# An antibody Fv against ribosomal protein bS18

The starting design is an antibody Fv that the modelling cannot place reliably on its target, the bacterial small ribosomal subunit protein bS18. All structures and binding outcomes here are computed, not measured.

Target sequence: MARRNKPCYFCTNKKAKLDYKEVKTLERFLTNRGKIVPRRITGNCAKHQRQLTRAIKRARNIALLPYVKE

Starting design: VH: EVQLVQSGAEVKKPGASVKVSCKASGYTFTDYVIHWVRQAPGQGLEWIGGIELKEGDTYYRRKFQGRVTMTADTSTSTVYMELSSLRSEDTAVYYCARLNFLGLRDSDYFDYWGQGTLVTVSS VL: DVQVTQSPSSLSASVGDRVTITCRSSQSIDGSSGFIYLSWYLHKPGKAPQLLIYDVSTRASGVPDRFSGSGSGTDFTLTISSLQPEDFATYYCLQIYITRATFGQGTKVEIK

Predicted structure:
Amino acid sequence: MARRNKPCYFCTNKKAKLDYKEVKTLERFLTNRGKIVPRRITGNCAKHQRQLTRAIKRARNIALLPYVKE
Amino acid sequence: EVQLVQSGAEVKKPGASVKVSCKASGYTFTDYVIHWVRQAPGQGLEWIGGIELKEGDTYYRRKFQGRVTMTADTSTSTVYMELSSLRSEDTAVYYCARLNFLGLRDSDYFDYWGQGTLVTVSS
Amino acid sequence: DVQVTQSPSSLSASVGDRVTITCRSSQSIDGSSGFIYLSWYLHKPGKAPQLLIYDVSTRASGVPDRFSGSGSGTDFTLTISSLQPEDFATYYCLQIYITRATFGQGTKVEIK
């Protein structure tokens, strides 16, 4: 019997914006060292995980979010 | 049968560090996340952080960043939580708890808990 | 960070009473999603917390059917339909999503 899959946050939350300026939303998807949380943990669909990754990388480039800390 | 067995009670002085262990058995250790939760006397449950056990990624509550370190030894299926620069308000019972699911499976909740470890910080 | 507020902080009730505890999230991006991992725990002195309800309304194995959960958006409720003597405890809601977890402050239920 297959287990129920974790729903994708952005598929079920239509008002959430996947935008590099949405710092509060994007921060939920970083580890304590600033690494992007992998899809197996987020439960996001492949499409939204790619969009999330792009948004975070863009936010890093303009210093809205941190890069990975050592 | 899933079990989380924690190390014994600790008595520490202010400024010291404590390292609490949580030995897991009865499941595939690296498929889960272990979280730490504490309860100080007269207070509610407080989430400290967690460690994902396949890649070792950690997630700390901001209040504890800089003072907490979570590590694991996959060969012994044991998670450690170290809290440094102890203060009297760190006196609490510390629990490890297993997050029920990783990845594309079930929802998030704490399904199994350790028995708790009392840490007393006193002069 | 999301804050989670329980109400009431404490209550006293008699055996057989219907008890209702509420849990409210301080922030919601849209509040209407079924995408909230909310669970309820029972905690007695000297024991580890015990899972009662997960996914808002799903009863954990072995939990009596007098315990029920409901809610959506930012507002969630635990109901004990007929309070029993063994239900003296502190009850916590937990909101957890991704890598963050927040407990409510707890509701102490005292039996008269």

HC and LC mark the binder's heavy and light chains, and residues without either label belong to the target. Numbering is sequential along each chain. Each candidate is made from the reference, the best design so far, and compared with it.

## The light-chain loops

The first candidate carries LC p.Ile29Asp in CDR-L1, where the uncertain pose leaves the isoleucine's contacts unknown. The variant is predicted to bind more tightly than the reference and takes its place. The aspartate rests against Lys24 and forms a salt bridge, so charge pairing may help position the Fv on this basic target.

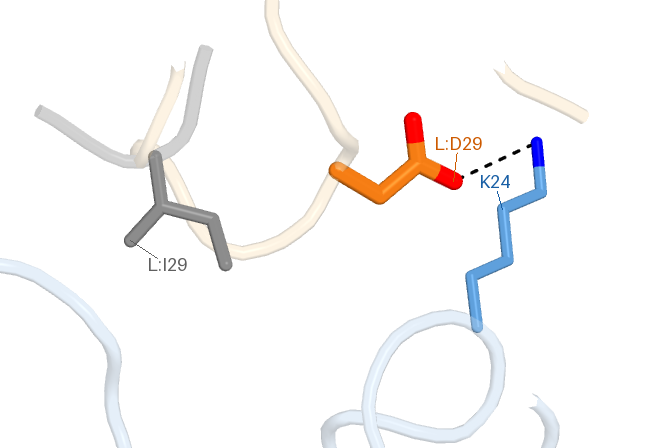
LC p.Ile29Asp beside Lys24, with the old binder laid onto the new pose, the old side chain gray, the new one orange and the target blue. The close-ups each come from a single predicted structure, whose polar contacts are dashed; some don't hold up in repeat predictions, and the text doesn't count them.

Next, LC p.Gly31Ser is paired with LC p.Tyr97Phe in CDR-L3. The glycine grazes Lys15, while the tyrosine lies against Lys6, Tyr9 and Phe29 and hydrogen-bonds to the Thr42 backbone. Checked in silico, the pair looks like an upgrade, and both changes carry forward. The serine brushes Tyr9 and Asn13, the phenylalanine sits among Tyr9, Arg28 and Phe29, and HC Tyr59 gains contact with Val37. A ring without a hydroxyl may suit this aromatic patch, though neither change is tested alone.

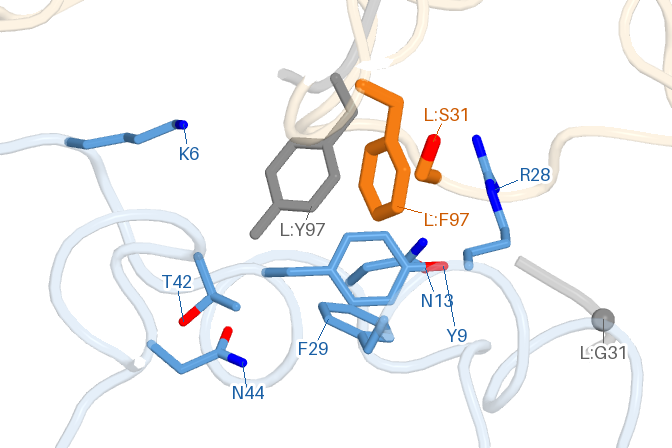
LC p.Tyr97Phe and LC p.Gly31Ser with Tyr9, Asn13, Arg28, Phe29 and Thr42.

LC p.Asp29Ile, LC p.Phe35Asn and LC p.Thr99Ile come together. In the reference, the aspartate only skims Arg28, the phenylalanine has no lasting contact, and the threonine just reaches Ile41. In predicted standing, this set far outperforms the reference and replaces it. LC Ile99 settles against Ile41, LC Asn35 lightly meets Pro7, Cys8 and Tyr9, and the restored LC Ile29 has no stable partner. Hydrogen bonds form from HC Gln65 to Asn32 and LC Gln27 to Arg28, while those from HC Thr58 to Asn32 and HC Arg105 to Lys6 go. Better hydrophobic contact at Ile41 is plausible, but the credit belongs to the set.

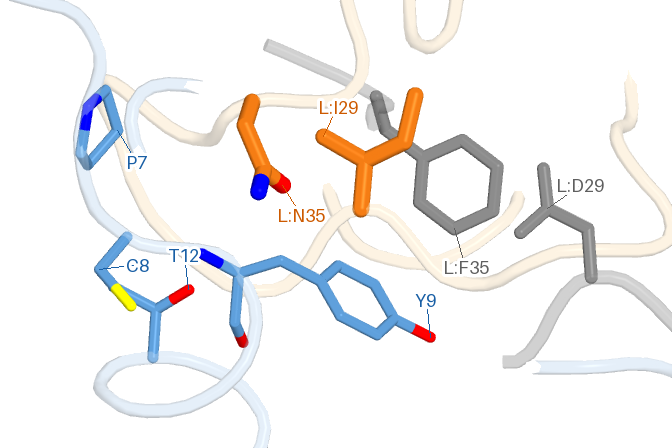
LC p.Phe35Asn and LC p.Asp29Ile with Pro7, Cys8, Tyr9 and Thr12, the old binder laid onto the new pose.

LC p.Arg100Phe replaces a CDR-L3 arginine that hydrogen-bonds to the Leu30 backbone. The takeaway is that predicted binding deteriorates sharply. The ring only grazes Arg28 and Leu30, HC Gln65 loses its bond to Asn32, and LC Ile98 leaves Val37. A phenyl side chain cannot donate the arginine's hydrogen bond, which likely explains the cost.

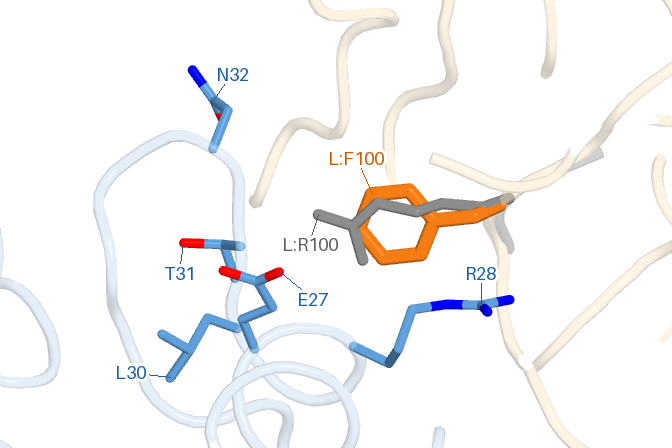
LC p.Arg100Phe near Arg28, Leu30 and Asn32.

## CDR-H2 and the surrounding loops

HC p.Asp57Tyr and HC p.Tyr59Trp, both in CDR-H2, accompany LC p.Ser33Arg. The aspartate contacts Thr31 and forms a salt bridge with Lys35, the tyrosine covers Thr31 and Val37, and the serine brushes Pro7. Our model suggests that the set greatly hinders recognition of the target. The new rings keep those neighbours, HC Tyr57 adds Pro38, and LC Arg33 skims Thr12. However, Lys35 loses its salt bridges to both HC Asp57 and HC Glu55, and extra bulk may be a poor substitute.

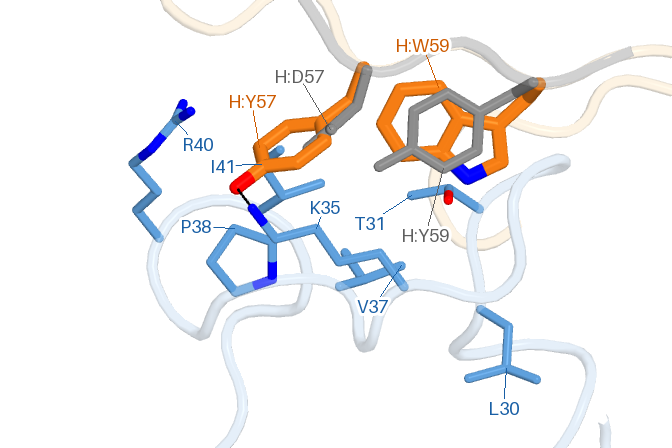
HC p.Asp57Tyr and HC p.Tyr59Trp with Thr31, Lys35, Val37 and Pro38.

HC p.Tyr59Asn and LC p.Phe97Leu replace the ring on Thr31 and Val37 and the ring on Tyr9, Arg28 and Phe29, respectively. Relative to the reference, the computed affinity is greatly lowered. The asparagine hydrogen-bonds to the Asn32 backbone, the leucine misses Phe29, and the pose shifts, with HC Asp57 leaving Thr31. Lost aromatic packing at either site could be responsible.

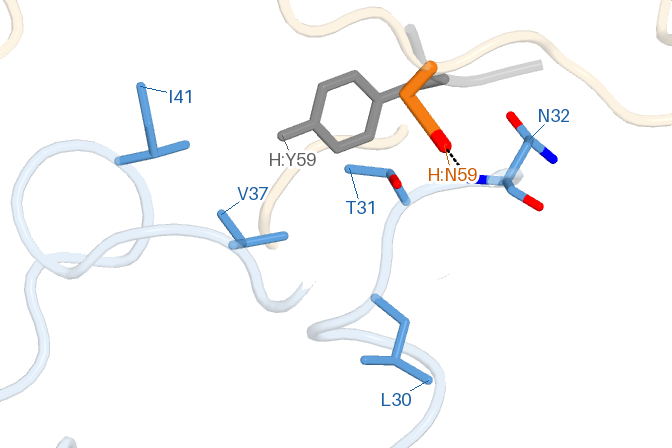
HC p.Tyr59Asn with Thr31, Asn32 and Val37.

Another candidate combines HC p.Tyr59Met, HC p.Leu102Met and LC p.Asn35Phe. The tyrosine lies on Thr31 and Val37, the CDR-H3 leucine has no regular partner, and the asparagine lightly meets Pro7 through Tyr9. The variant is predicted to bind far less tightly than the reference. No dependable pose emerges, so contacts cannot explain the result.

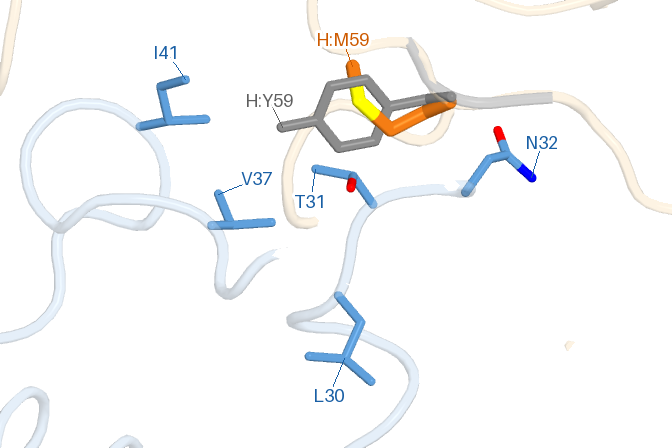
HC p.Tyr59Met shown with Leu30, Thr31, Asn32 and Val37.

HC p.Glu55Asp shortens an acid paired with Lys35, while HC p.Phe101Ile alters a CDR-H3 residue without persistent contact. In silico this looks like a wash, and the reference stays. HC Asp55 pairs with Arg40 instead, and the HC Ile101 backbone hydrogen-bonds to Arg4. HC Asp108 moves from Lys6 to Arg4 as LC Asp55 takes over Lys6. The exchanged salt bridges may roughly balance.

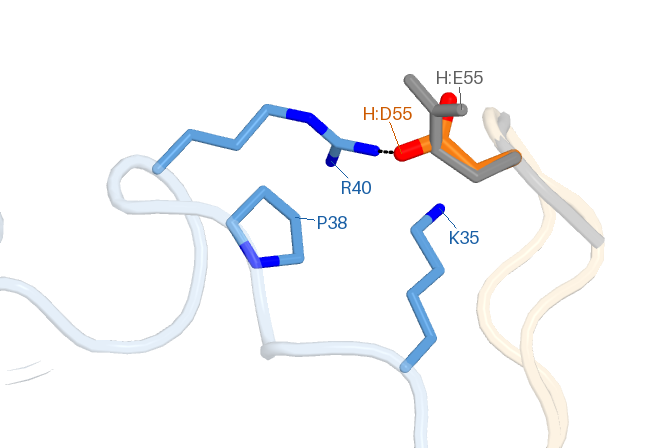
HC p.Glu55Asp with Lys35, Pro38 and Arg40.

## CDR-L3 and its neighbours

HC p.Gly103Tyr, at a site with no stable contact, joins LC p.Phe97Asp, at the ring among Tyr9, Arg28 and Phe29. By computed standing, the pair underperforms the reference by a wide margin. The tyrosine reaches Arg40 and the aspartate forms a salt bridge with Arg28, but the ring's packing disappears, as does the LC Gln27 bond to Arg28. A charge probably fits poorly beside the target's aromatic residues.

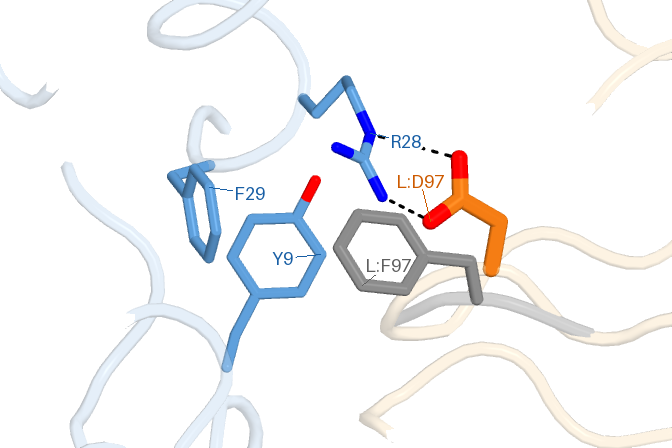
LC p.Phe97Asp among Tyr9, Arg28 and Phe29.

HC p.Glu52Val comes with LC p.Ile98His. The glutamate pairs with Arg40 and leans on Ile41, and the isoleucine nestles among Phe29, Val37 and Thr42. Here modelled binding deteriorates severely. The valine keeps Ile41 but cannot form the salt bridge, and HC Glu55 also loses Lys35. The histidine keeps Phe29 and Thr42, bonding to the latter's backbone, but gives up Val37. Lost charge pairing and added polarity in a hydrophobic spot may both contribute.

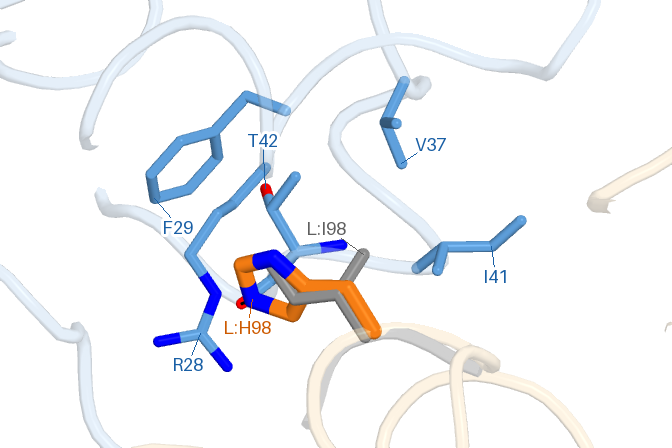
LC p.Ile98His with Phe29, Val37 and Thr42.

LC p.Ser33Ile and LC p.Arg100His replace the serine grazing Pro7 and the arginine bonded to the Leu30 backbone. Our model suggests that the pair hinders recognition. The isoleucine gains Tyr9, but the histidine holds no steady contact. It is probably too short to reproduce the arginine's bond, which phenylalanine also fails to supply.

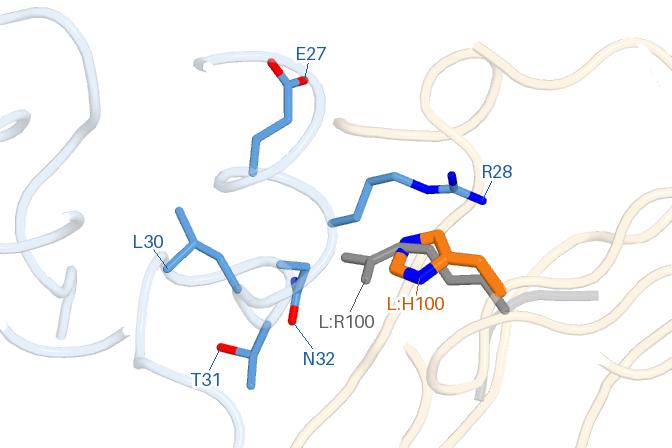
LC p.Arg100His beside the stretch from Glu27 to Asn32.

## CDR-H3, CDR-L1 and the target's N-terminal region

Consider HC p.Leu104Asp, at a CDR-H3 leucine with no lasting contact. Expected affinity is neither appreciably raised nor lowered, so the reference stays. The aspartate finds no partner either, suggesting that negative charge alone does little even against a basic target.

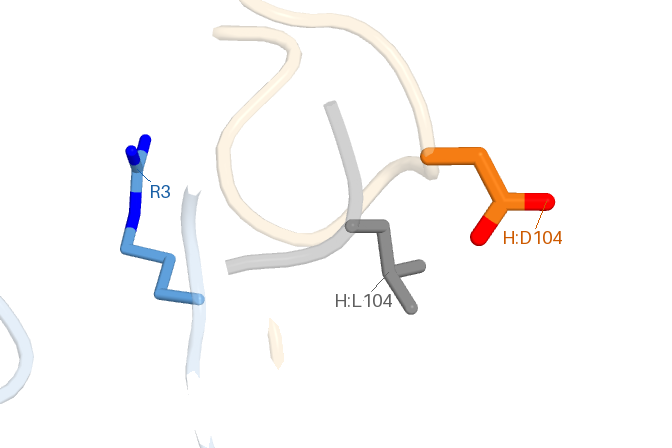
HC p.Leu104Asp shown with Arg3.

HC p.Leu102Asp changes another unengaged leucine, and LC p.Ser33Tyr changes the serine that brushes Pro7. The variant is predicted to bind about as tightly as the reference and is not kept. The aspartate just reaches Met1, the tyrosine rests on Thr12, and LC Asp55 replaces HC Asp108 as the partner of Lys6. These peripheral contacts appear to add little.

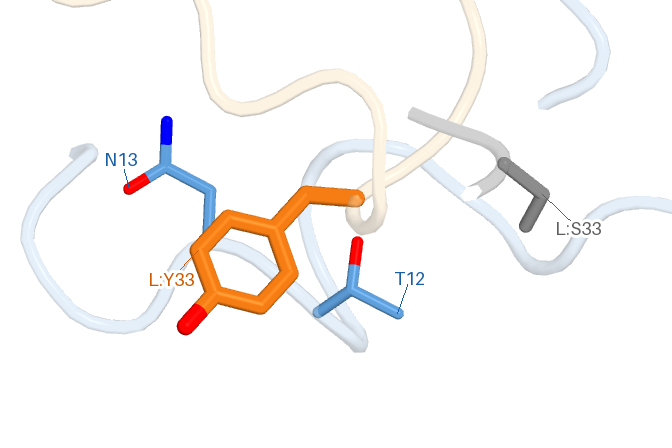
LC p.Ser33Tyr with Thr12 and Asn13, the old binder laid onto the new pose.

HC p.Asp108Ser acts on the CDR-H3 acid that pairs with Lys6. Checked in silico, it looks like a downgrade. The serine has no stable contact and LC Ile98 leaves Val37, although CDR-L1 gains hydrogen bonds to Lys6, Pro7 and Tyr9. No other acid takes over Lys6 this time, which may explain the cost.

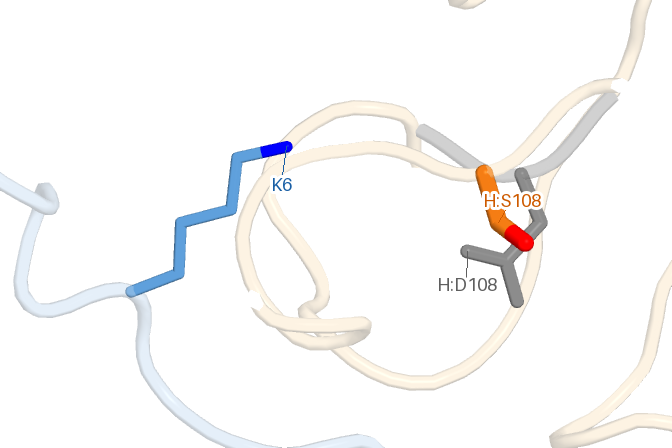
HC p.Asp108Ser beside Lys6.

LC p.Ser33Val and LC p.Phe97Tyr alter the serine near Pro7 and the ring on Tyr9, Arg28 and Phe29. This set is predicted to underperform the reference. The valine meets Phe10, Thr25 and Phe29, while the tyrosine keeps only Arg28, adding a hydrogen bond through its own backbone. The bridge from HC Asp108 to Lys6 also goes. The result fits a preference for phenylalanine at LC position 97, without isolating it.

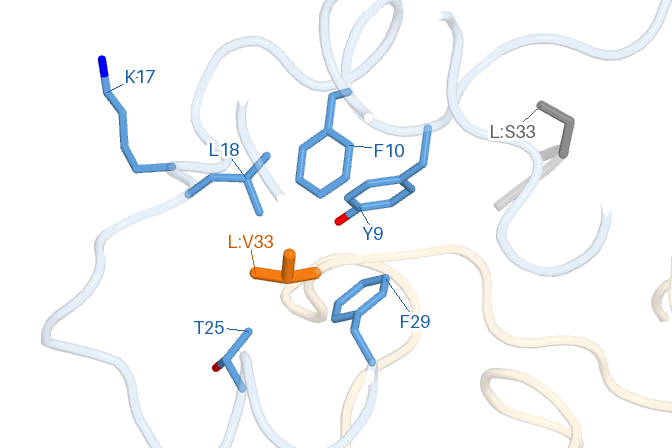
LC p.Ser33Val with Phe10, Thr25 and Phe29, the old binder laid onto the new pose.

## The heavy-chain loops and the segment around Asn32

HC p.Glu52Asp shortens the acid on Arg40 and Ile41, and HC p.Tyr59His swaps the ring on Thr31 and Val37. The upshot is that predicted binding deteriorates greatly. The aspartate retains both contacts, whereas the histidine keeps Thr31 but trades Val37 for hydrogen bonds to Asn32. HC Thr58 loses its backbone bond to Asn32, and HC Asp57 leaves Thr31. The new polar contacts may not make up for the rearranged CDR-H2 fit.

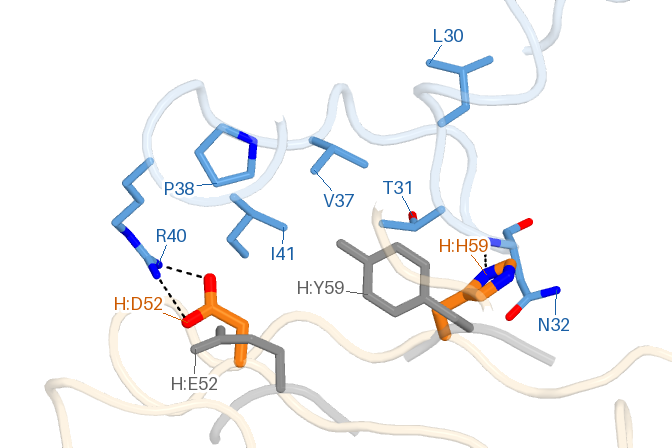
HC p.Tyr59His and HC p.Glu52Asp with Thr31, Asn32, Val37, Arg40 and Ile41.

HC p.Leu104Asp, HC p.Arg105Asp and HC p.Asp106Asn alter a CDR-H3 stretch where only the original aspartate reaches the target, grazing Arg4. Our model suggests that recognition is essentially unaffected, and the reference stays. The new acids remain unpaired and the asparagine skims Arg4 and Asn5, so this stretch probably contributes little.

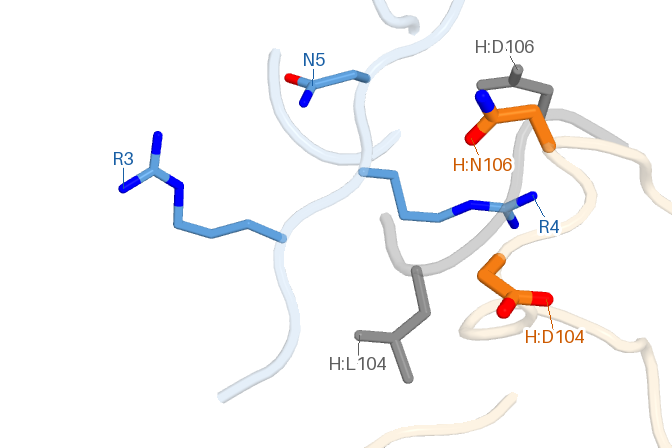
HC p.Asp106Asn and HC p.Leu104Asp with Arg3, Arg4 and Asn5.

Consider HC p.Thr58Ser with LC p.Arg100Tyr. The threonine bonds backbone to backbone with Asn32, and the arginine bonds to the Leu30 backbone. Computed affinity falls far below that of the reference. The pose is too uncertain to assign contacts, though the result agrees with the other replacements of LC Arg100.

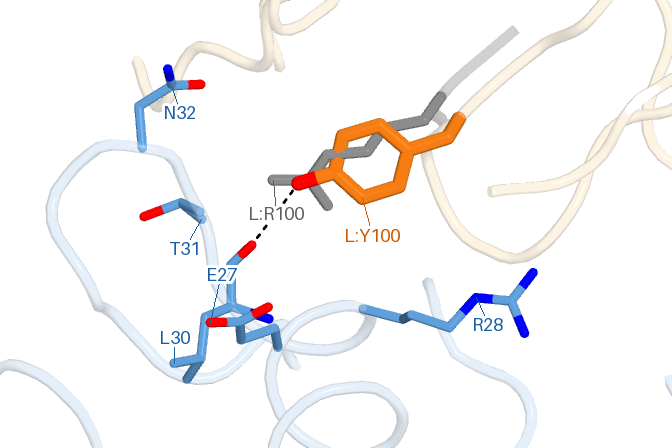
LC p.Arg100Tyr shown with Arg28, Leu30 and Asn32.

## The whole interface

The best design is the candidate that brings in LC p.Asp29Ile, LC p.Phe35Asn and LC p.Thr99Ile. Its net changes from the start are LC p.Gly31Ser, LC p.Phe35Asn, LC p.Tyr97Phe and LC p.Thr99Ile. It is predicted to bind far better than the start, with moderate confidence in the interface.

Final design: VH: EVQLVQSGAEVKKPGASVKVSCKASGYTFTDYVIHWVRQAPGQGLEWIGGIELKEGDTYYRRKFQGRVTMTADTSTSTVYMELSSLRSEDTAVYYCARLNFLGLRDSDYFDYWGQGTLVTVSS VL: DVQVTQSPSSLSASVGDRVTITCRSSQSIDSSSGNIYLSWYLHKPGKAPQLLIYDVSTRASGVPDRFSGSGSGTDFTLTISSLQPEDFATYYCLQIFIIRATFGQGTKVEIK

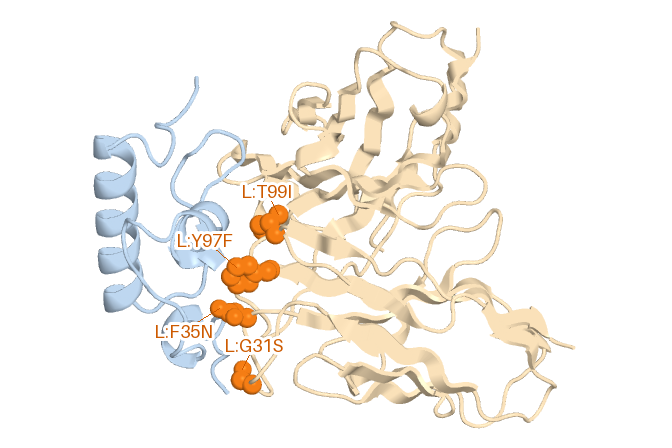
The final complex, with the target pale blue, the binder pale orange and side chains that differ from the start as orange spheres.

The predictions favor a hydrophobic CDR-L3, with LC Phe97 against Tyr9, Arg28 and Phe29, LC Ile98 against Phe29, Val37 and Thr42, and LC Ile99 against Ile41. They also favor a long hydrogen-bond donor, LC Arg100, for the Leu30 backbone, and an acid, HC Asp108, for Lys6. Those last two preferences rest on single changes, while the others are inferred from combinations.

In CDR-H2, the favored arrangement has HC Tyr59 over Thr31 and Val37, with acids facing basic residues: HC Glu52 toward Arg40, and HC Glu55 and HC Asp57 toward Lys35. Aspartate appears tolerated at HC position 55, as do several changes in the loosely engaged part of CDR-H3. The predictions argue against putting a ring in place of LC Arg100, leaving Lys6, Lys35 or Arg40 without an acidic partner, and trading nonpolar packing around Phe29 and Val37 for new polar contacts.